User: The target is a bacterial antitoxin: MALSDKEFNDIIEKFSKLCRKSFSETLRDLCSEAGIEFKLILSGPEKKEILKVLLKKDEFSDLLEDDTKKKIMEWLESKRGGRKKRESD
The starting antibody Fv, numbered sequentially along each chain, is: VH: EVQLVESGGGLVQPGGSLRLSCAASGFDVDDFDIHWVRQAPGKGLEWVASISDGGGSTSYADSVKGRFTISADTSKNTAYLQMNSLRAEDTAVYYCARGPTVYTEDGSYGYLIEYWGQGTLVTVSS VL: DIQMTQSPSSLSASVGDRVTITCRASQSISDFLAWYQQKPGKAPKLLIYSADNLQSGVPSRFSGSRSGTDFTLTISSLQPEDFATYYCQQHTSSPPWTFGQGTKVEIK

Computed backbone of the complex, before any changes:
């Protein structure tokens, strides 16, 4: 269900090329927009927050293949850690 | 506070089975890569098994392939190592650990082992 | 598989000494090399990742460097709490994620 690290990396690279920025500059800017401290270290939740920011950028999200968008949306909606969330609700 | 607590170690005869547990707190187990690393008495560290964040893939050291299975139960926030067909050389302290993805500036990546539990001892002896 | 050859296997040093430990990878691992500290009866603790990045909470007397496939951990001024065993580990994207054999740092 989660994106592979290759898939995540390819999405960031695609955006970096659109913006004419390096990979690290792109991650730094996306982390800032997502409220995440930039360290070149990412957890699953941080990757999800970055993808949420990216999907809100219409110029970029329109360039993503439909299958890619679907996989991202399924991952963002995943309830795999949701037992703790469900019990605390 | 991030914590990993291993349990399930003990004395077992060769050919026997054990299931180790790794109870996570301070984070969700499906949000990080989870690793098992072992250390035989008086020896160095040996990676054993990993499960990726979200549970999408597993990997194993050649020495344990076909005998050990790593898994995670998100409802219990716990990772497991099922150990079958145990041998004397599997005697070790087993550590559970977690880690994130680490990137280089050009987008290459690796898997860092960041936080470790305190370990559980498995002794395989007649 | 990537072999990690660590040296020396042990060393004796005094408080205040500069200590250097080396680790050589059998093939290129880029910067993907971590250093761990382990005290008797305790779990390993991450010190350095990606060759030269200091983990949060680790004292600045610890540093790492790389030259090709040779990696170095340096303790600039050894403290009493630094007597421990140190391990390198490659942390590339592909298993197995192999460790060096360890270096025991002892009181002289």

Advisor: Every structure and binding effect discussed here is computed rather than measured.

User: What would you expect from heavy-chain Tyr111→Arg?

Advisor: Expect stronger predicted binding. In CDR-H3, Tyr111 packs against and hydrogen-bonds to the target's Asp5. Arginine forms a salt bridge instead, and its positive charge probably suits that carboxylate better. Heavy-chain Asp31 also gains a salt bridge with target Lys48, although heavy-chain Asp53 now lies near the like-charged Asp5. This mutant becomes the running best.

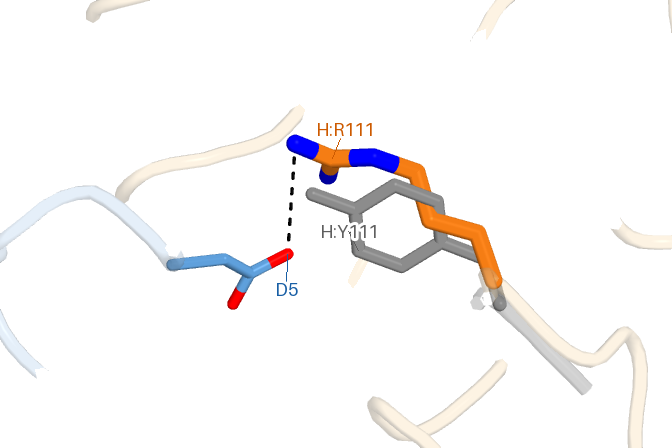
Heavy-chain Tyr111→Arg beside target Asp5, with the old side chain gray, the new one orange and the target blue. In every panel, a dashed line is a polar contact in that particular model; a bond that most other predictions lack is treated as absent in the text.

User: True or false: heavy-chain Pro100→Leu would outperform the running best.

Advisor: False, it is predicted to underperform badly. Pro100, in CDR-H3, rests against target Ile41, and the mutant cannot be placed reliably on the target. Leucine should suit a hydrophobic neighbor, so the contacts don't explain this. The loop may need proline's rigidity in this design.

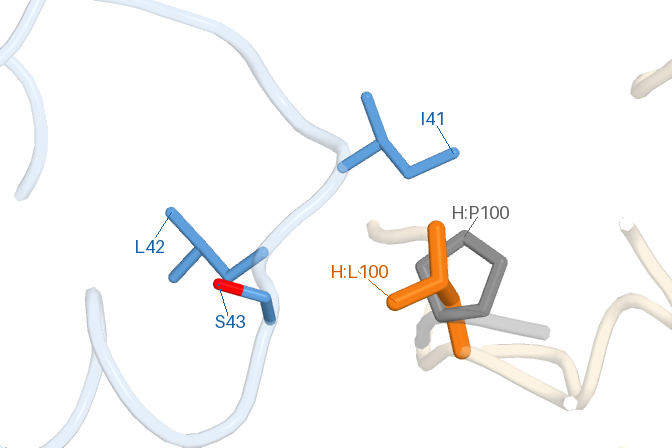
Heavy-chain Pro100→Leu with target Ile41, Leu42 and Ser43.

User: If we make heavy-chain Gly54→Val and Thr101→Tyr, do we lose affinity?

Advisor: Yes, predicted affinity falls sharply. Gly54 in CDR-H2 only grazes target Ala2, whereas Thr101 in CDR-H3 hydrogen-bonds to target Asp5 and Lys47 and pairs its backbone with Leu42. No dependable complex emerges. Both mutations add bulk, and this pair alone cannot show which does the harm.

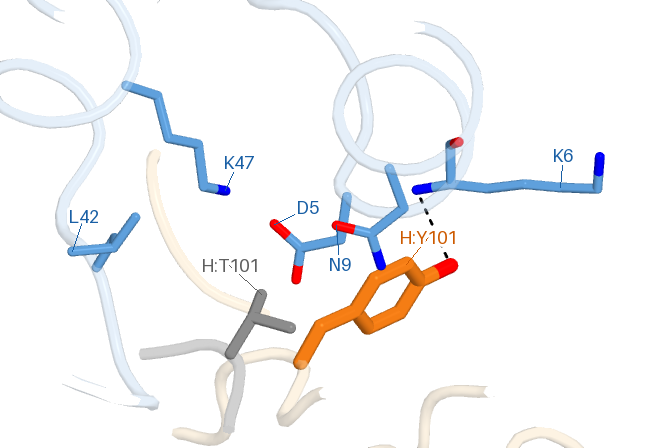
Heavy-chain Thr101→Tyr with target Asp5, Lys6, Asn9, Leu42 and Lys47.

User: What should we expect from heavy-chain Asp53→Gly with Tyr103→Phe?

Advisor: Expect much weaker predicted binding. Asp53 in CDR-H2 touches target Ser4 and sits near Asp5. Tyr103 in CDR-H3 lies against target Phe23, Leu40 and Leu42, with a backbone hydrogen bond to Leu40. The mutant's position is uncertain. Glycine may loosen its loop, or the tyrosine hydroxyl may matter, but the effects cannot be separated.

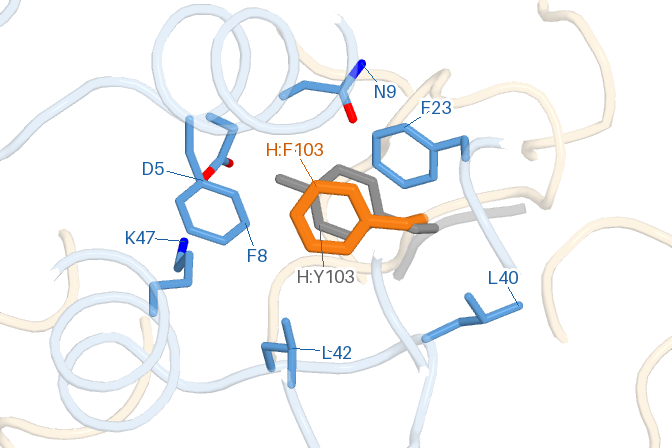
Heavy-chain Tyr103→Phe among target residues including Phe8, Phe23, Leu40 and Leu42.

User: True or false: heavy-chain Thr104→Ile would beat the running best.

Advisor: False, it is predicted to bind more weakly. Thr104 in CDR-H3 just brushes target Phe23 and Leu40, and isoleucine leaves the binding arrangement unresolved. Such faint contacts explain little, though the loop may prefer a small polar residue here.

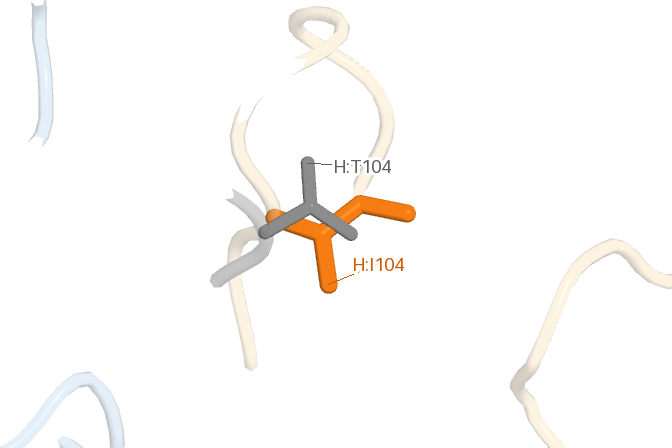
Heavy-chain Thr104→Ile laid onto the earlier design's pose, with no target residue close enough to draw.

User: Do we lose affinity with heavy-chain Phe32→Tyr and Asp53→Glu?

Advisor: No, predicted affinity is about the same. In CDR-H1, Tyr32 leans on target Ser43 as phenylalanine does. Glu53 trades the contact with target Ser4 for a salt bridge with Lys47, but remains near Asp5. Gains and losses may cancel, and neither mutation is carried forward.

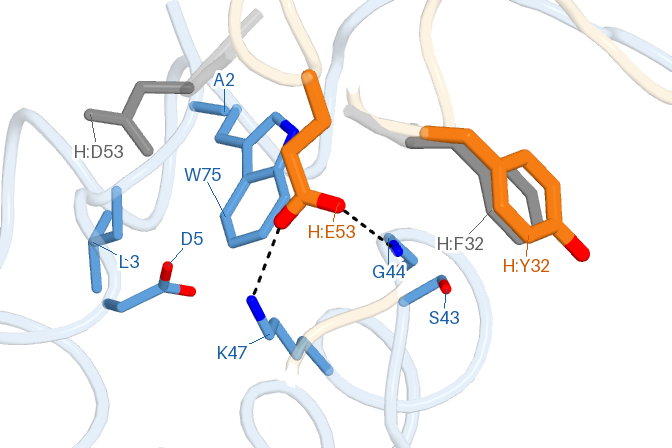
Heavy-chain Asp53→Glu and Phe32→Tyr with target residues including Asp5, Ser43 and Lys47.

User: What would you expect from heavy-chain Thr101→Tyr alone?

Advisor: Expect far weaker computed binding, again without a trustworthy complex. This mutation is therefore damaging even without Gly54→Val. Threonine's short side chain hydrogen-bonds to both Asp5 and Lys47 on the target, and a large ring probably cannot do so while preserving the backbone pairing with Leu42.

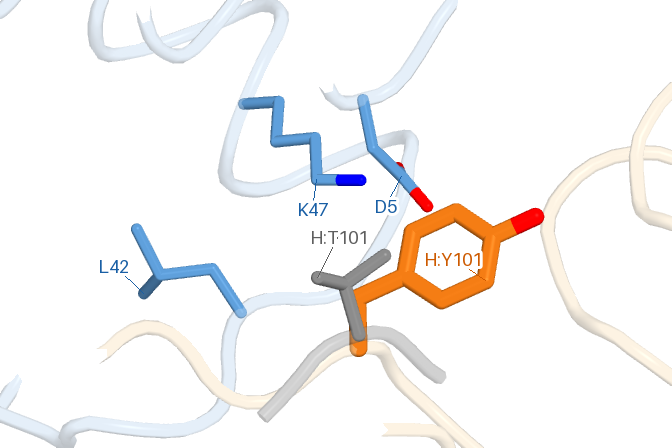
Heavy-chain Thr101→Tyr with target Asp5, Leu42 and Lys47.

User: True or false: heavy-chain Asp31→Asn would outperform the running best.

Advisor: False, its predicted binding is far worse. Asp31 in CDR-H1 pairs its backbone with target Gly44, packs against Gly44 and Pro45, and forms the salt bridge with Lys48. The mutant has no reliable placement. Asparagine is similar in size but neutral, which suggests that the charge matters.

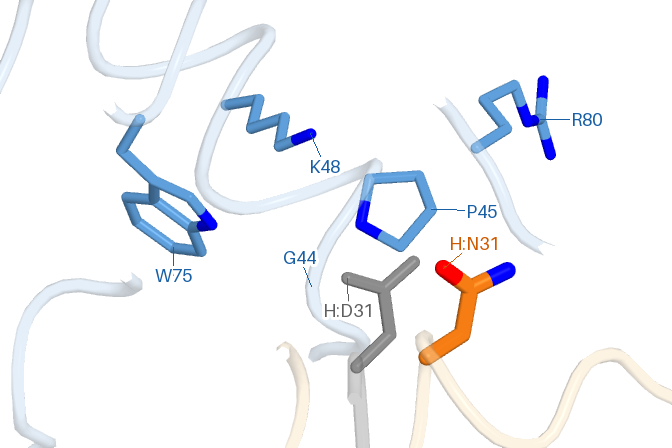
Heavy-chain Asp31→Asn with target Gly44, Pro45, Lys48, Trp75 and Arg80.

User: If we make heavy-chain Phe32→Asn, do we lose affinity?

Advisor: Yes, predicted affinity drops steeply. Phe32 rests on target Ser43, and asparagine yields no convincing complex. Since tyrosine was tolerated in an earlier pair, the aromatic ring probably supplies packing or loop support that a small amide cannot.

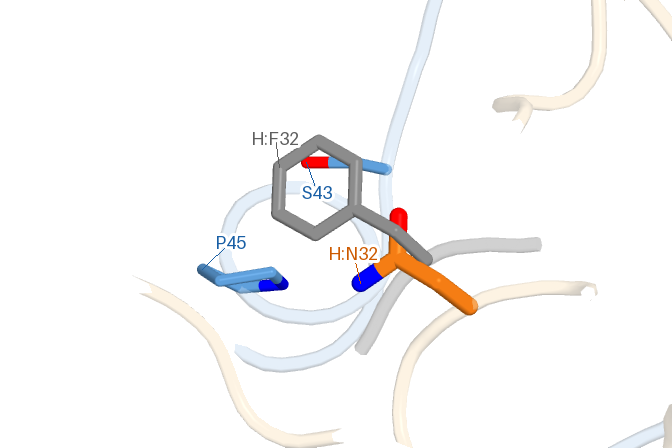
Heavy-chain Phe32→Asn with target Ser43 and Pro45.

User: What would you expect from heavy-chain Tyr103→Arg?

Advisor: Expect much weaker predicted binding, with the antibody's position left in doubt. Tyr103 sits against the target's hydrophobic Phe23, Leu40 and Leu42. Arginine would replace that ring with a flexible, charged side chain, probably a poor match for such an oily surface.

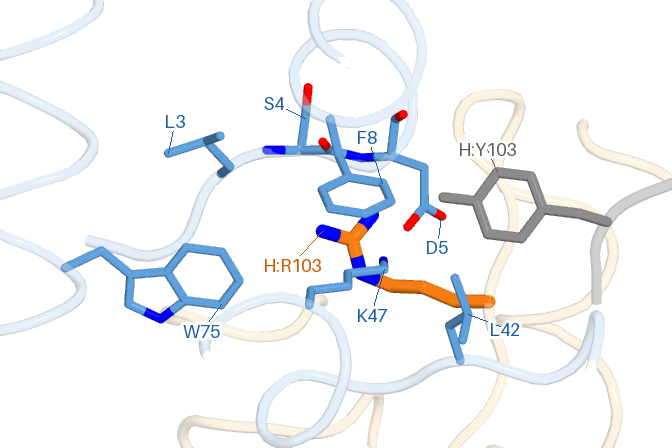
Heavy-chain Tyr103→Arg laid onto the earlier design's pose, with target residues including Asp5, Phe8, Leu42 and Lys47.

User: True or false: heavy-chain Phe32→Tyr with Val102→Ser would outperform the running best.

Advisor: True, it is predicted to bind better. Tyr32 keeps target Ser43 and reaches Pro45. In CDR-H3, Val102 packs against target Ile41, while serine only skims Leu40 and Ile41.

The antibody also shifts. Heavy-chain Tyr103 gives up packing on target Leu40 but gains Leu27 and a hydrogen bond to Asn9. Heavy-chain Asp31 gains a hydrogen bond to target Trp75, while heavy-chain Glu105 loses its packing and backbone pairing with target Ser24. The new seating may explain the gain, but neither mutation can be credited alone. Both enter the running best.

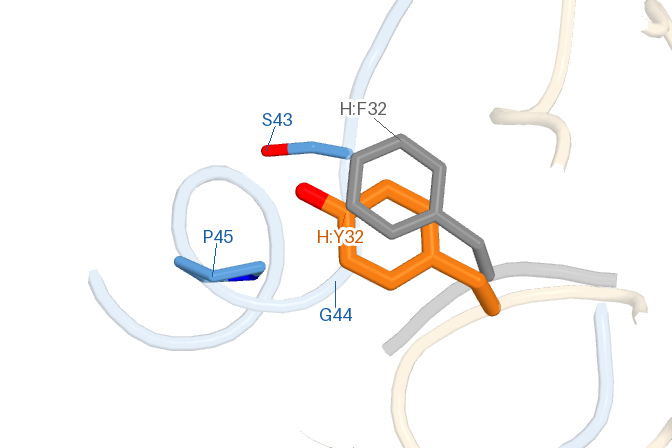
Heavy-chain Phe32→Tyr with target Ser43, Gly44 and Pro45.

User: If we make heavy-chain Ser102→Asp, do we lose affinity?

Advisor: Yes, predicted affinity falls a long way. Ser102 lies at the edge of target Leu40 and Ile41, and aspartate gives no credible bound structure. Valine and serine are both accommodated, so a charge beside these hydrophobic residues is the likely problem.

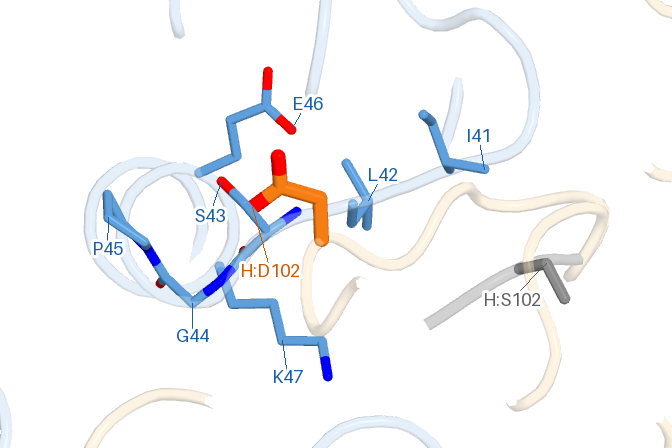
Heavy-chain Ser102→Asp laid onto the earlier design's pose, with the target stretch from Ile41 to Lys47.

User: What would you expect from heavy-chain Tyr109→Phe?

Advisor: Expect roughly unchanged predicted binding. Either ring at this CDR-H3 position packs against target Asp5, so the hydroxyl seems dispensable. Heavy-chain Asp31 loses its hydrogen bond to target Trp75 at little apparent cost. The running best keeps tyrosine.

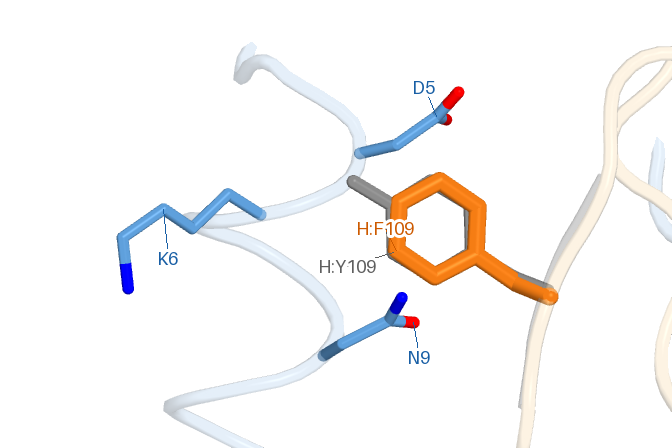
Heavy-chain Tyr109→Phe with target Asp5, Lys6 and Asn9.

User: True or false: heavy-chain Pro100→Leu would outperform the current running best.

Advisor: True, this time predicted binding improves. Proline touches only target Ile41, whereas leucine extends across Ile41, Leu42 and Ser43. The same mutation was very damaging before Tyr32 and Ser102 arrived, so their shifted pose may give leucine room, or let the loop manage without proline. Leu100 joins the running best.

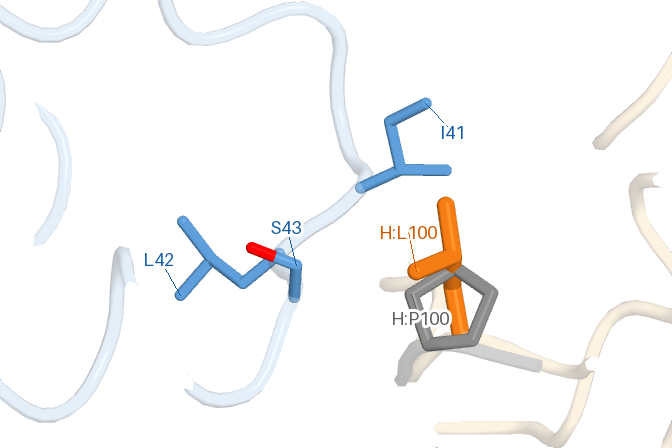
Heavy-chain Pro100→Leu with target Ile41, Leu42 and Ser43.

User: Do we lose affinity with heavy-chain Thr104→Ser?

Advisor: No, predicted affinity is essentially kept. Threonine and serine each make only glancing contact with target Ser24. Together with the earlier isoleucine result, this fits a preference for a small polar residue. Threonine stays.

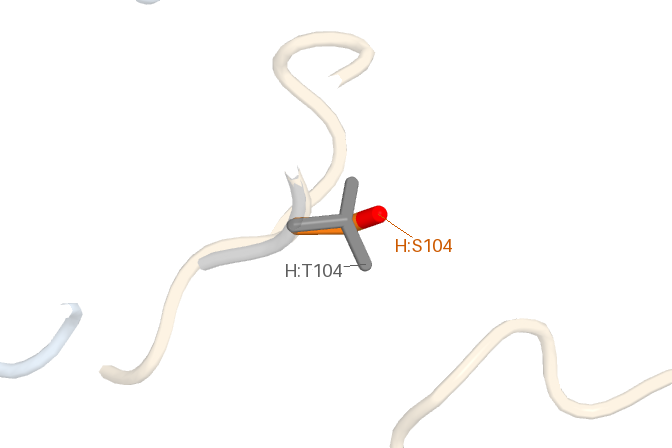
Heavy-chain Thr104→Ser, with no target residue close enough to draw.

User: What would you expect from heavy-chain Glu105→Leu?

Advisor: Expect weaker predicted binding. Glu105 in CDR-H3 has a backbone hydrogen bond to target Ser24 and a salt bridge with Arg28. Leucine keeps the first but cannot form the second, which probably accounts for the decline. Glutamate stays.

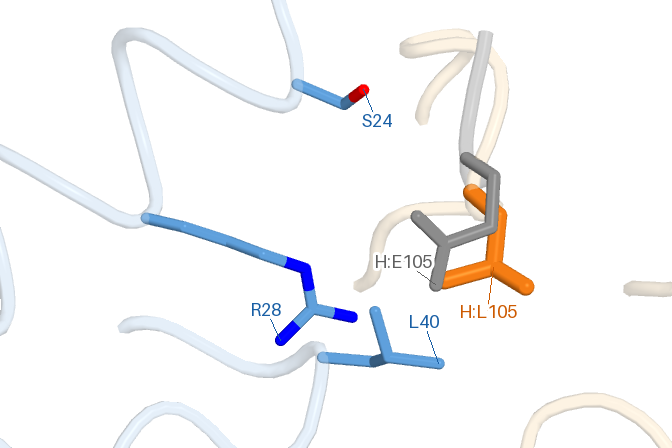
Heavy-chain Glu105→Leu with target Ser24, Arg28 and Leu40.

User: Which design is best overall, and what does this target want?

Advisor: The best carries heavy-chain Phe32→Tyr, Pro100→Leu, Val102→Ser and Tyr111→Arg. It is predicted to bind far better than the start, with a confidently modelled interface.

Its sequence is: VH: EVQLVESGGGLVQPGGSLRLSCAASGFDVDDYDIHWVRQAPGKGLEWVASISDGGGSTSYADSVKGRFTISADTSKNTAYLQMNSLRAEDTAVYYCARGLTSYTEDGSYGRLIEYWGQGTLVTVSS VL: DIQMTQSPSSLSASVGDRVTITCRASQSISDFLAWYQQKPGKAPKLLIYSADNLQSGVPSRFSGSRSGTDFTLTISSLQPEDFATYYCQQHTSSPPWTFGQGTKVEIK

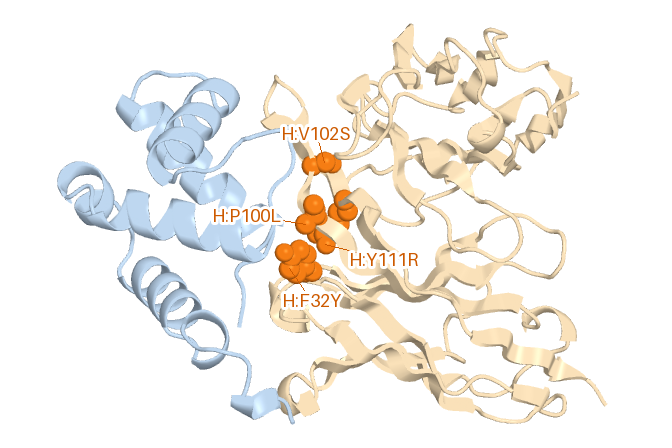
The whole final complex, with the target pale blue, the antibody pale orange and side chains that differ from the start as orange spheres.

The predictions favor an interface carried mainly by the heavy chain, with light-chain Tyr49 adding contacts to target Lys39 and Ile41. At its center, heavy-chain Thr101 and Tyr103 pair their backbones with target Leu42 and Leu40. Threonine supplies a compact hydrogen-bonding group for target Asp5 and Lys47, while tyrosine covers Phe23, Leu27, Phe38 and Leu42 and hydrogen-bonds to Asn9.

Around that center, they favor complementary charges: heavy-chain Arg111 for target Asp5, heavy-chain Asp31 for target Lys48, and heavy-chain Glu105 for target Arg28. Elsewhere on the heavy chain, they favor an aromatic ring at 32, either tyrosine or phenylalanine at 109, and a small polar residue at 104. Leucine at 100 helps with Tyr32 and Ser102 present, but hurts without them.

The heavy-chain changes they disfavor are a bulky ring at 101, a charge at 102 or 103, isoleucine at 104, losing the ring at 32, and neutralizing the acids at 31 or 105.